Mutating an antibody Fv against YopX

The target was the YopX protein, or possibly one domain of it: MREILFRGKCRKSGRWIYGDLLKHGENDYSIYEEGKAYSIPVREETIGQYIGFKDYDGNRIFEGDIIKVSRKSKCGFGDIYGLVVAEWDSKQRAFVLLPSDDYFDDIRMIAVVNNKYNNPDLYKEVIA

The starting design was an antibody Fv: VH: DVQLQQSGAELVRPGASVKLSCKASGYTFTDYEMHWVKQTPVHGLEWIGAIDPEDGETAYSQKFKGKATKTADKSSSTAYMELRSLTSEDSAVYYCTIKKPGGDRLPYWGQGTLVTVSS VL: DIVMTQSPKSMSMSVGERVTLSCKASENVLYYVSWYQQKPEQSPKLLIYGDSKRFTGVPDRFTGSGSATDFTLTLSSVQAEDLADYYCGQIKSLPYTFGAGTKLELK

Predicted structure:
């Protein structure tokens, strides 16, 4: 069974909360952190799922993460580098890397460098 | 434990050639690029070039094209750099260091090889 | 080639002081800046990579910060063992390039 994890920002503190997502009702979500006996209310717009891949440092990649990526150059030594954002694509019903048209197998996910909620300016730059 | 063991110091005459070695252990040799860096007091750290041991592809800084030639021996997990037509400007400490393809760091460096070109 | 410009050239400090070293890149280096420590007669040792990530075993007092073209290395409380040369470098584009270094000395 693939690992299922969510994150969201704590409503009060803005700290990222990771764990099991619970929906209590319309616009009412919380996350249970591992080892906690209680859940923490989270900001609905910040909720994202673990996409099933880790970067080179072993960090889990979540929806909304901005990721440093590379692909091997087809001509000579080295790699081609770029930034992408992990997103859910409702039309494809899959996680995708924007603005890249690459599939996950064709690309190396080097490092999570930020996310669209903590750095919306960088996010706008990447998807433009 | 990753280790890069470089060959010993060289004292050579102008016009000669020298072949430096970097023996790798503690990792799969073909999984990492081998990079070479020159250090002098005047110019500091200068990247010379690299070889990918898996496919033999090389890259060289424009400054070092024609000066340096890189090879790798998969069976001995050893990378080599030959410097030719030596002048006093080639006197330096030479380091090997490794990088994963696409990686963002040079995490391990050899101990360095001192090359002295004397008149 | 991307030029990496470090300042200051040298700096004298007392143990326990806060130190900030500067590095400027001539163009955006997309999270491919590293900081290295080099002690006399030793090879460079990686301290910081990806602009701000600490390499394994590097003490918390070392902090990398900055983005795009302007980067700093901060030592929150200098220790005697931190006296060394410090280099920034970029590995975004070939040829990889390094700053000229900053020498950190004890008063």
């Amino acid at each position: 069974m693939r690992e299922i994890l969510f994150r969201g920002k704590c409503r009060k503190s803005g700290r990222w909360i990771y764990g099991d997502l619970l929906k209590h009702g319309e616009n009412d979500y919380s996350i249970y952190e591992e080892g906690k006996a209680y859940s923490i209310p989270v900001r609905e717009e910040t909720i994202g799922q673990y996409i099933g891949f880790k970067d080179y440092d072993g960090n889990r990649i979540f929806e909304g993460d901005i990721i440093k990526v590379s692909r091997k150059s087809k001509c000579g030594f080295g790699d081609i580098y770029g930034l992408v954002v992990a997103e859910w694509d409702s039309k494809q019903r899959a996680f995708v890397l924007l603005p890249s048209d690459d599939y996950f197998d064709d690309i190396r996910m080097i490092a999570v460098v930020n996310n669209k909620y903590n750095n919306p300016d960088l996010y706008k730059e990447v998807i433009a | 434990d990753v280790q890069l063991q470089q060959s010993g110091a060289e004292l050579v005459r102008p016009g000669a050639s020298v072949k430096l070695s970097c023996k790798a252990s503690g990792y799969t040799f073909t999984d990492y690029e081998m990079h070479w860096v020159k250090q002098t007091p005047v110019h500091g750290l200068e990247w010379i070039g690299a070889i990918d041991p898996e496919d033999g592809e090389t890259a060289y800084s424009q400054k070092f094209k024609g000066k340096a030639t890189k090879t790798a021996d998969k069976s001995s997990s050893t990378a080599y750099m030959e410097l030719r037509s030596l002048t006093s400007e080639d006197s330096a400490v030479y380091y090997c260091t490794i990088k994963k393809p696409g990686g963002d760091r040079l995490p391990y460096w050899g101990q360095g090889t001192l090359v002295t070109v004397s008149s | 080639d991307i030029v990496m410009t470090q300042s200051p050239k040298s700096m004298s400090m007392s143990v326990g002081e806060r130190v900030t070293l500067s590095c400027k890149a001539s163009e955006n280096v997309l999270y491919y800046v590293s900081w290295y420590q080099q002690k006399p007669e030793q090879s460079p040792k990686l301290l910081i990579y990806g602009d701000s990530k600490r390499f394994t075993g590097v003490p918390d007092r070392f902090t990398g910060s900055g983005s795009a073209t302007d980067f700093t290395l901060t030592l929150s409380s200098v220790q005697a063992e931190d006296l060394a040369d410090y280099y920034c470098g970029q590995i975004k584009s070939l040829p990889y390039t390094f700053g000229a270094g900053t020498k950190l000395e004890l008063k």

Every structure and binding outcome described here came from computation, not measurement. Binder residues carry the prefix H: (heavy chain) or L: (light chain), and target residues have none. Numbering is sequential along each chain, not by an antibody scheme.

In the starting model, H:E33, H:H35, H:A50, H:D52, H:E57, H:A59 and L:L94 surrounded the target's loop residue F77. Strand residue K68 formed a salt bridge with H:D104 and lay against L:Y31 and L:Y32. The target's D57 paired with H:R105 and L:K53 and hydrogen-bonded to L:Y49. Each variant was built on the best design so far, initially this one.

1. Introducing E to V at position H:33 and D to K at position H:104 gave a large decline in predicted binding. The variant could not be placed reliably on the target. Previously H:E33 had rested against F77 and H:D104 had paired with K68. A lysine facing K68 would plausibly be repelled, although the two mutations' effects could not be separated.

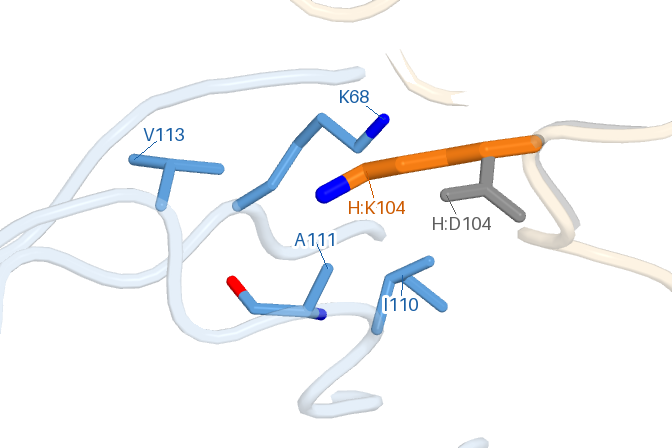
D to K at position H:104, overlaid on the earlier pose near K68, I110, A111 and V113, with the old side chain gray, the new one orange and target residues blue. Only one of the repeated predictions is pictured each time, with dashes for its possible hydrogen bonds; some don't hold up in repeat predictions, and the text doesn't count them.

2. The modelled interface after E to A at position H:33 and Y to F at position L:96 was plausibly far less stable. No dependable binding geometry emerged. Alanine removed most of a side chain that had met F77, and phenylalanine removed the hydroxyl from a residue that had only grazed Y81. Either loss could have mattered.

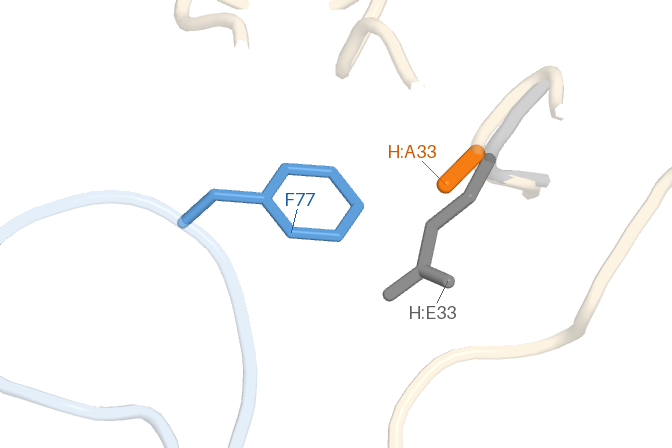
E to A at position H:33, overlaid on the earlier pose beside F77.

3. For K to M at position H:100 and V to L at position L:33, the model indicated improved binding. Methionine lay against Y56 as lysine had, perhaps suiting the ring better for being uncharged. Neither residue at L:33 touched the target consistently, so any contribution there was probably indirect. L:Y31 lost contact with L122, and L:K53 lost its hydrogen bond to the V112 backbone, leaving the gain poorly explained by contacts. Both mutations were carried forward.

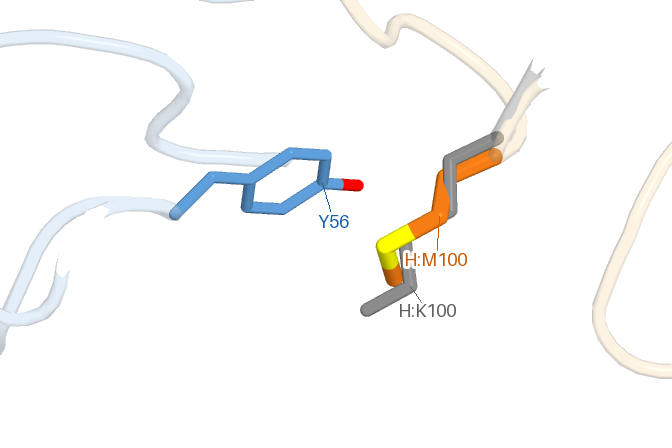
K to M at position H:100, beside Y56.

4. With Y to H at position L:32 in place, the target was predicted to be engaged better than by the best design so far. The smaller ring still met K68 and Y81, while the heavy chain's contacts shifted. H:E57 gained a salt bridge to K72 and a hydrogen bond to the F77 backbone, and H:K99 paired with D79. H:D52 and H:D55 gave up their bridges to K72, and H:D52 left F77. Less bulk at L:32 may have let the Fv settle differently. The mutation was kept.

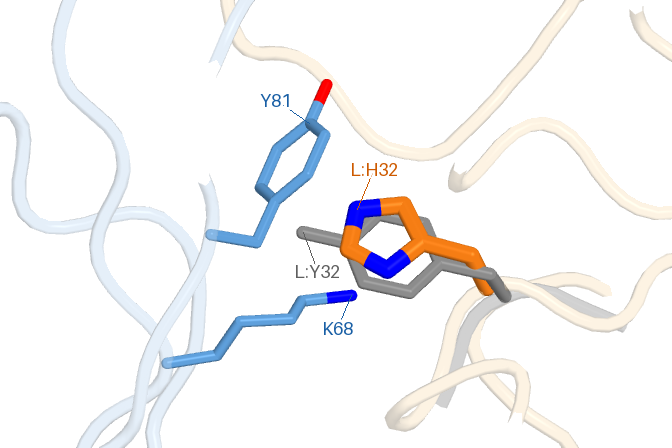
Y to H at position L:32, with K68 and Y81.

5. The variant with G to K at position H:103 and D to M at position H:104 was expected to bind far more loosely than the best design so far. Its position on the target was uncertain. Before, the H:G103 backbone had hydrogen-bonded to Y81, and H:D104 had contacted K68 and I110. Removing the acidic partner of K68 while adding a positive charge next door was a likely cause.

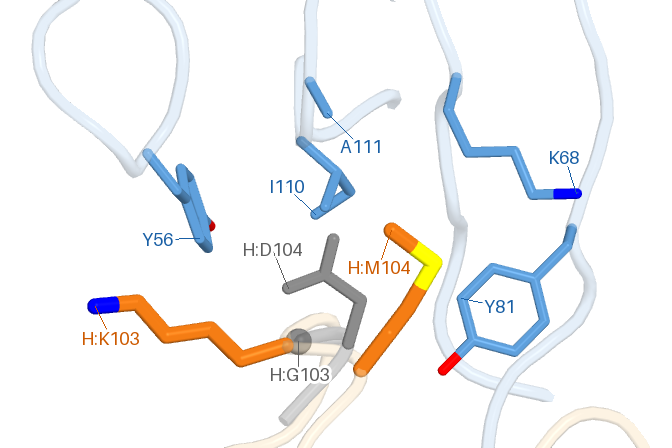
G to K at position H:103 and D to M at position H:104, with Y56, K68, Y81, I110 and A111.

6. Introducing G to D at position H:103 produced no appreciable shift in predicted binding. Aspartate preserved the backbone hydrogen bond to Y81 and added contact with Y56, and H:D52 returned to F77. Perhaps offsetting this, H:P101 lost its backbone hydrogen bond to Y56 and H:D104 drew away from I110. The position evidently had room for a side chain, but the mutation was not kept.

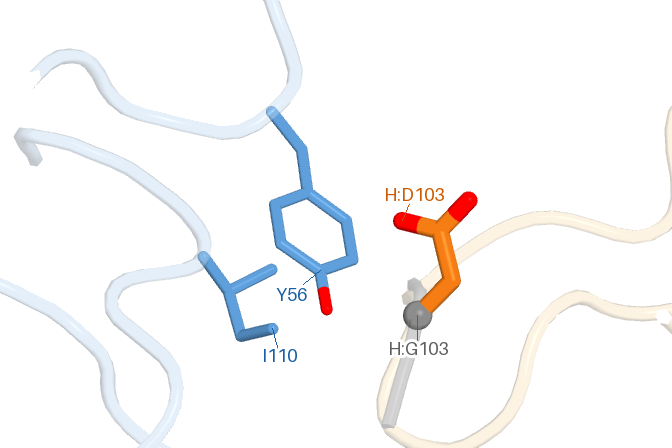
G to D at position H:103, with Y56 and I110.

7. After P to M at position H:101 and H to E at position L:32, the computed interface was plausibly less stable. Methionine retained the backbone hydrogen bond to Y56. Glutamate formed a salt bridge with K68 but no longer lay against Y81, and the heavy-chain rearrangement of variant 4 was reversed. The new charge pair apparently did not repay those losses, though the proline's removal could also have contributed.

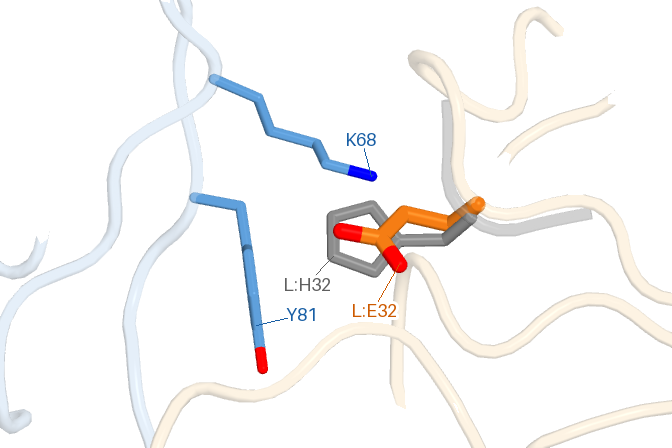
H to E at position L:32, with K68 and Y81.

8. For G to S at position H:103 and H to L at position L:32, the prediction was improved binding. Serine kept the backbone hydrogen bond to Y81 and reached Y56, while leucine offered a nonpolar surface to K68 and Y81. New hydrogen bonds joined H:K99 to Y81 and the H:G102 backbone to S70, although H:M100 and H:P101 lost their hold on Y56. A closer fit along the target's strands may explain the gain, which could not be assigned to either mutation alone. Both were carried forward.

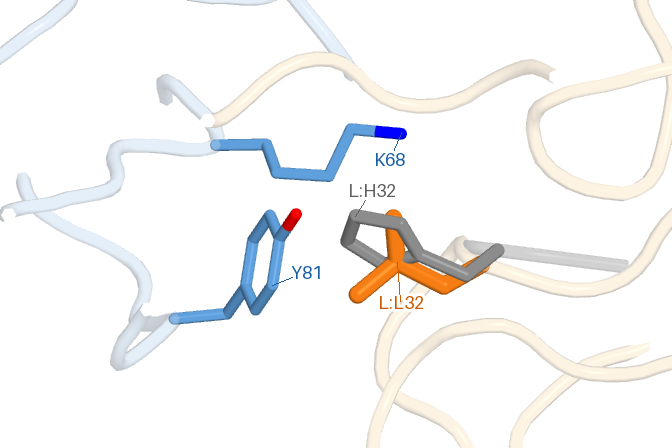
H to L at position L:32, with K68 and Y81.

9. With Y to L at position L:31 and Y to K at position L:49, modelled engagement was worse than in the best design so far. Leucine held the backbone hydrogen bond to K68 and contact with V113, but lost the ring's packing against K68 and L83. At framework position L:49, a salt bridge to D57 replaced a hydrogen bond and packing with that residue. Losing aromatic surface at either site may have been the cost.

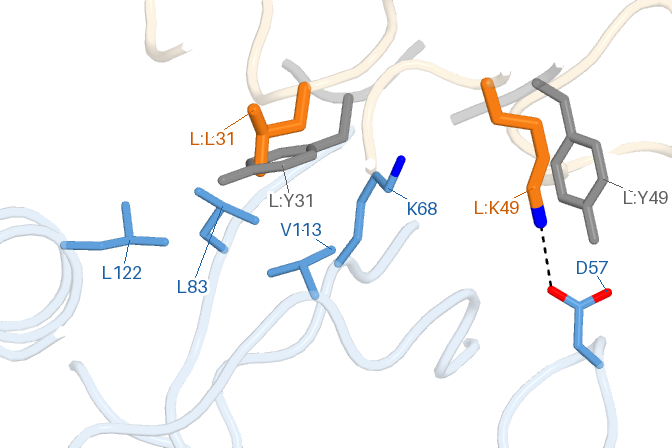
Y to L at position L:31 and Y to K at position L:49, with D57, K68, L83, V113 and L122.

10. The variant with E to Y at position H:33 and L to F at position L:30 was predicted to bind much more loosely. Tyrosine still touched F77 and removed a negative charge near D79, yet H:H35 parted from F77 and H:E57 from G76. Where L:L30 had covered Y81, G82 and L83, phenylalanine reached only L83. One or both rings probably fitted poorly.

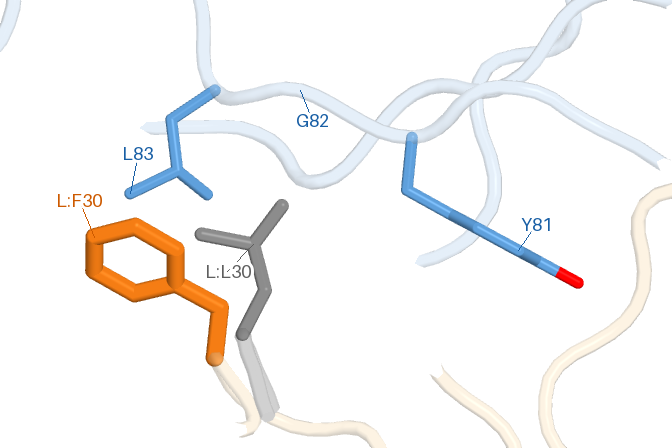
L to F at position L:30, with Y81, G82 and L83.

11. Introducing G to F at position H:102 left predicted binding about the same. The backbone hydrogen bonds to S70 and D79 survived, and the new residue spread across Y56, S70, R71, K72 and R108. However, H:H35 lost F77, and H:E57 lost both its bridge to K72 and its contact with G76. Gains in one loop seemed to be cancelled in its neighbours, and glycine was retained.

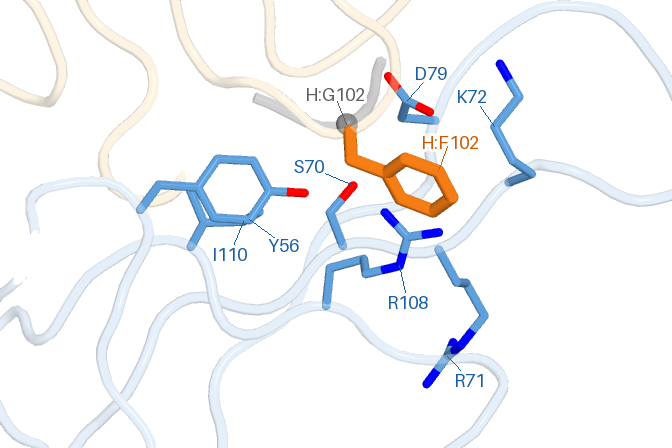
G to F at position H:102, with Y56, S70, R71, K72, D79, R108 and I110.

12. The modelled interface after S to F at position L:52 was plausibly as stable as before. Neither side chain made lasting contact with the target, so the added hydrophobic surface presumably had nothing to bury itself against. Serine stayed.

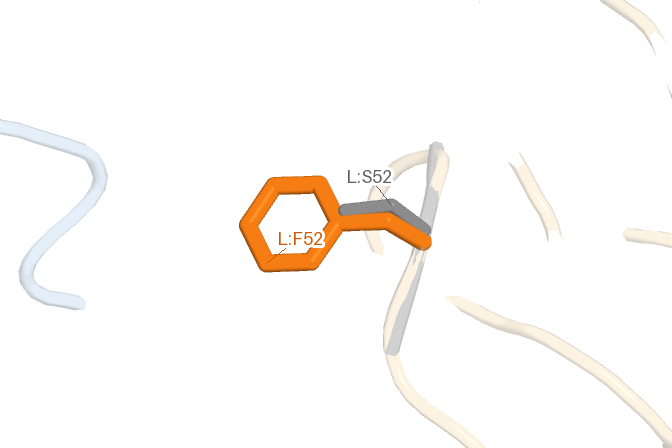
S to F at position L:52, with no target residue near enough to be drawn.

13. For D to F at position H:104 and L to D at position L:30, the model indicated severely impaired binding. Phenylalanine lay against I110 and A111 but gave up the salt bridge and packing with K68. Aspartate abandoned Y81, G82 and L83 and merely brushed K68, and L:Y31 lost its backbone hydrogen bond to that lysine. Together the mutations appeared to loosen the hold on both K68 and the nonpolar patch nearby.

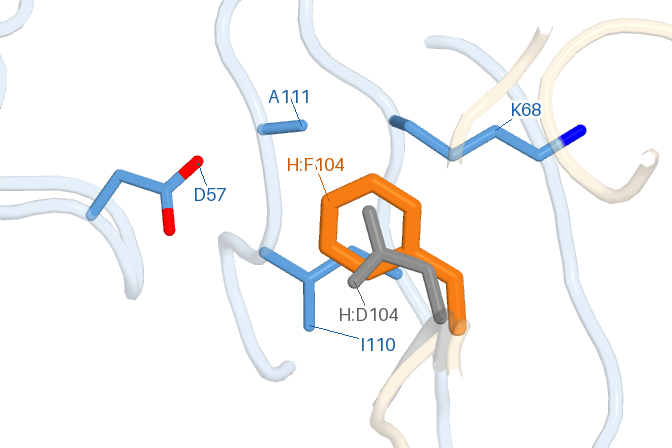
D to F at position H:104, with D57, K68, I110 and A111.

14. With P to D at position H:101, the target was predicted to be engaged about as well as by the best design so far. Proline had only skimmed Y56, D79 and R108, and aspartate was similarly peripheral to Y56, K72 and R108, which may explain the tolerance. K72 switched partners from H:E57 to H:D52, and H:G102 lost its backbone hydrogen bond to D79. Proline was retained.

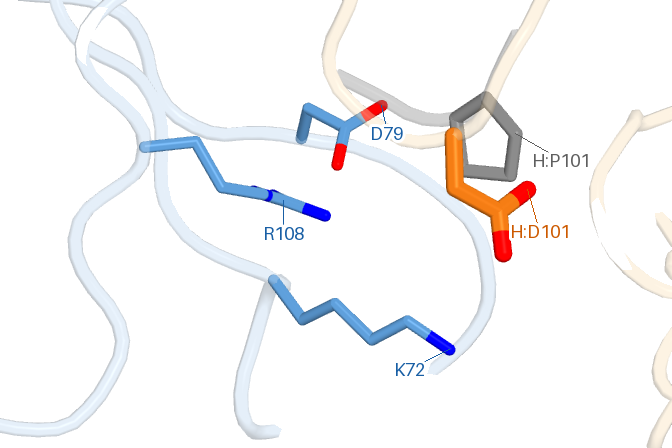
P to D at position H:101, with K72, D79 and R108.

15. The variant with Y to F at position L:31 was expected to bind on a par with the best design so far. Phenylalanine preserved the backbone hydrogen bond to K68 and the packing against K68, L83 and V113, and also reached L122. The hydroxyl therefore seemed dispensable, but the mutation was not adopted.

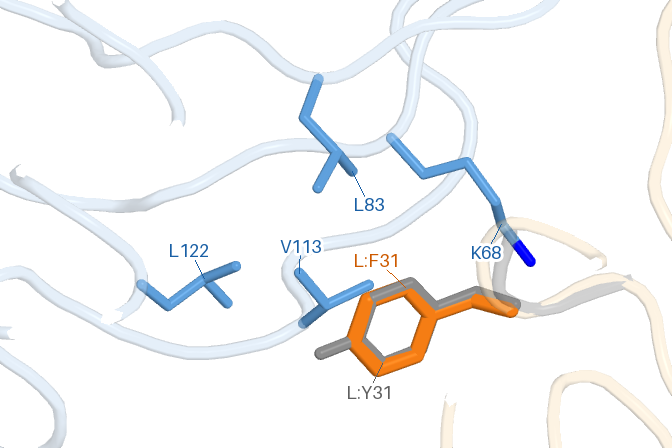
Y to F at position L:31, with K68, L83, V113 and L122.

16. Introducing L to Y at position L:30 brought a decline in predicted binding. Tyrosine lost leucine's contacts with Y81, G82 and L83 and made only glancing contact with K68. This single mutation isolated the position, suggesting that leucine's branched, nonpolar shape suited the strand and that its loss had contributed in variants 10 and 13.

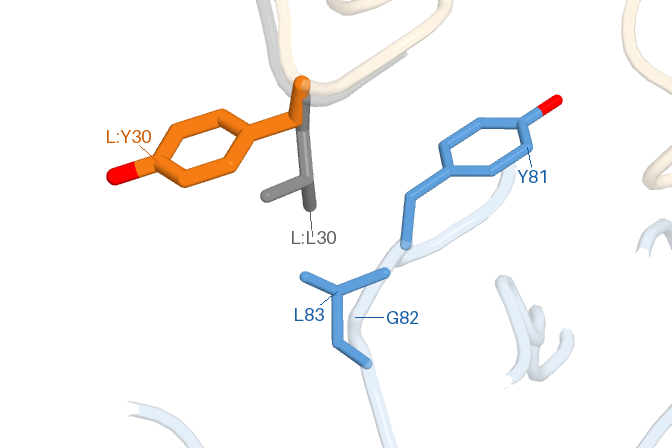
L to Y at position L:30, with Y81, G82 and L83.

17. After A to L at position H:50 and L to M at position L:32, the computed interface was plausibly less stable. Methionine met K68 and Y81 as leucine had. At H:50, however, leucine lost alanine's contact with F77, while H:E33 and H:H35 also left F77 and H:E57 left G76. This pointed to crowding of the F77 pocket, although an effect of methionine could not be excluded.

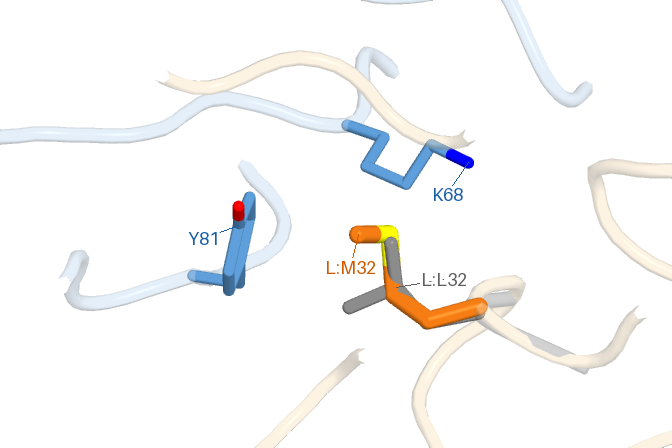
L to M at position L:32, with K68 and Y81.

The best design overall was variant 8, which differed from the start in carrying H:M100, H:S103, L:L32 and L:L33. It was predicted to bind far better than the starting design, and its interface was modelled with confidence.

Its sequence was: VH: DVQLQQSGAELVRPGASVKLSCKASGYTFTDYEMHWVKQTPVHGLEWIGAIDPEDGETAYSQKFKGKATKTADKSSSTAYMELRSLTSEDSAVYYCTIKMPGSDRLPYWGQGTLVTVSS VL: DIVMTQSPKSMSMSVGERVTLSCKASENVLYLLSWYQQKPEQSPKLLIYGDSKRFTGVPDRFTGSGSATDFTLTLSSVQAEDLADYYCGQIKSLPYTFGAGTKLELK

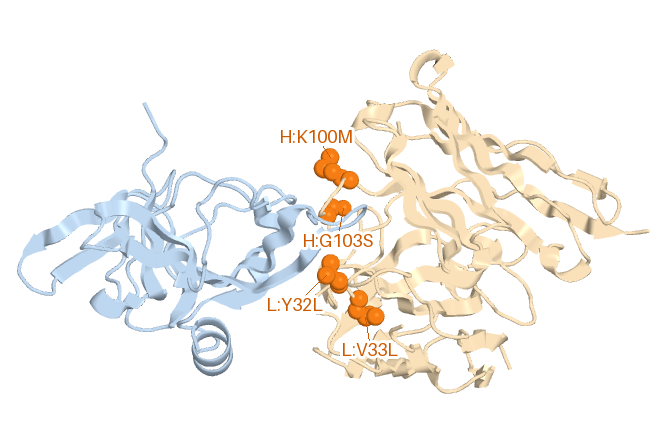
The final complex, with the target pale blue, the binder pale orange and side chains that differ from the start as orange spheres.

Against this target, the predictions favored aspartate at H:104 to pair with K68, and a pocket for F77 lined by H:E33, H:H35, H:E57 and the small H:A50 and H:A59. Every variant that replaced H:D104 or H:E33 fared far worse, though always with a second mutation present. Along the strands, they favored leucine at L:30 over Y81, G82 and L83, probably an aromatic ring at L:31, and an uncharged side chain smaller than tyrosine at L:32 that still reached both K68 and Y81.

Polar contacts completed the favored interface. H:E57 paired with K72 and H:K99 with D79, the backbones of H:102 and H:103 hydrogen-bonded to S70, D79 and Y81, and H:R105, L:K53 and L:Y49 gathered around D57. The predictions argued against a positive or hydrophobic residue at H:104, a ring or an acid at L:30 and, more tentatively, extra bulk around F77 or an acid at L:32. They gave no reward for new contacts that came with a weaker hold on the F77 loop.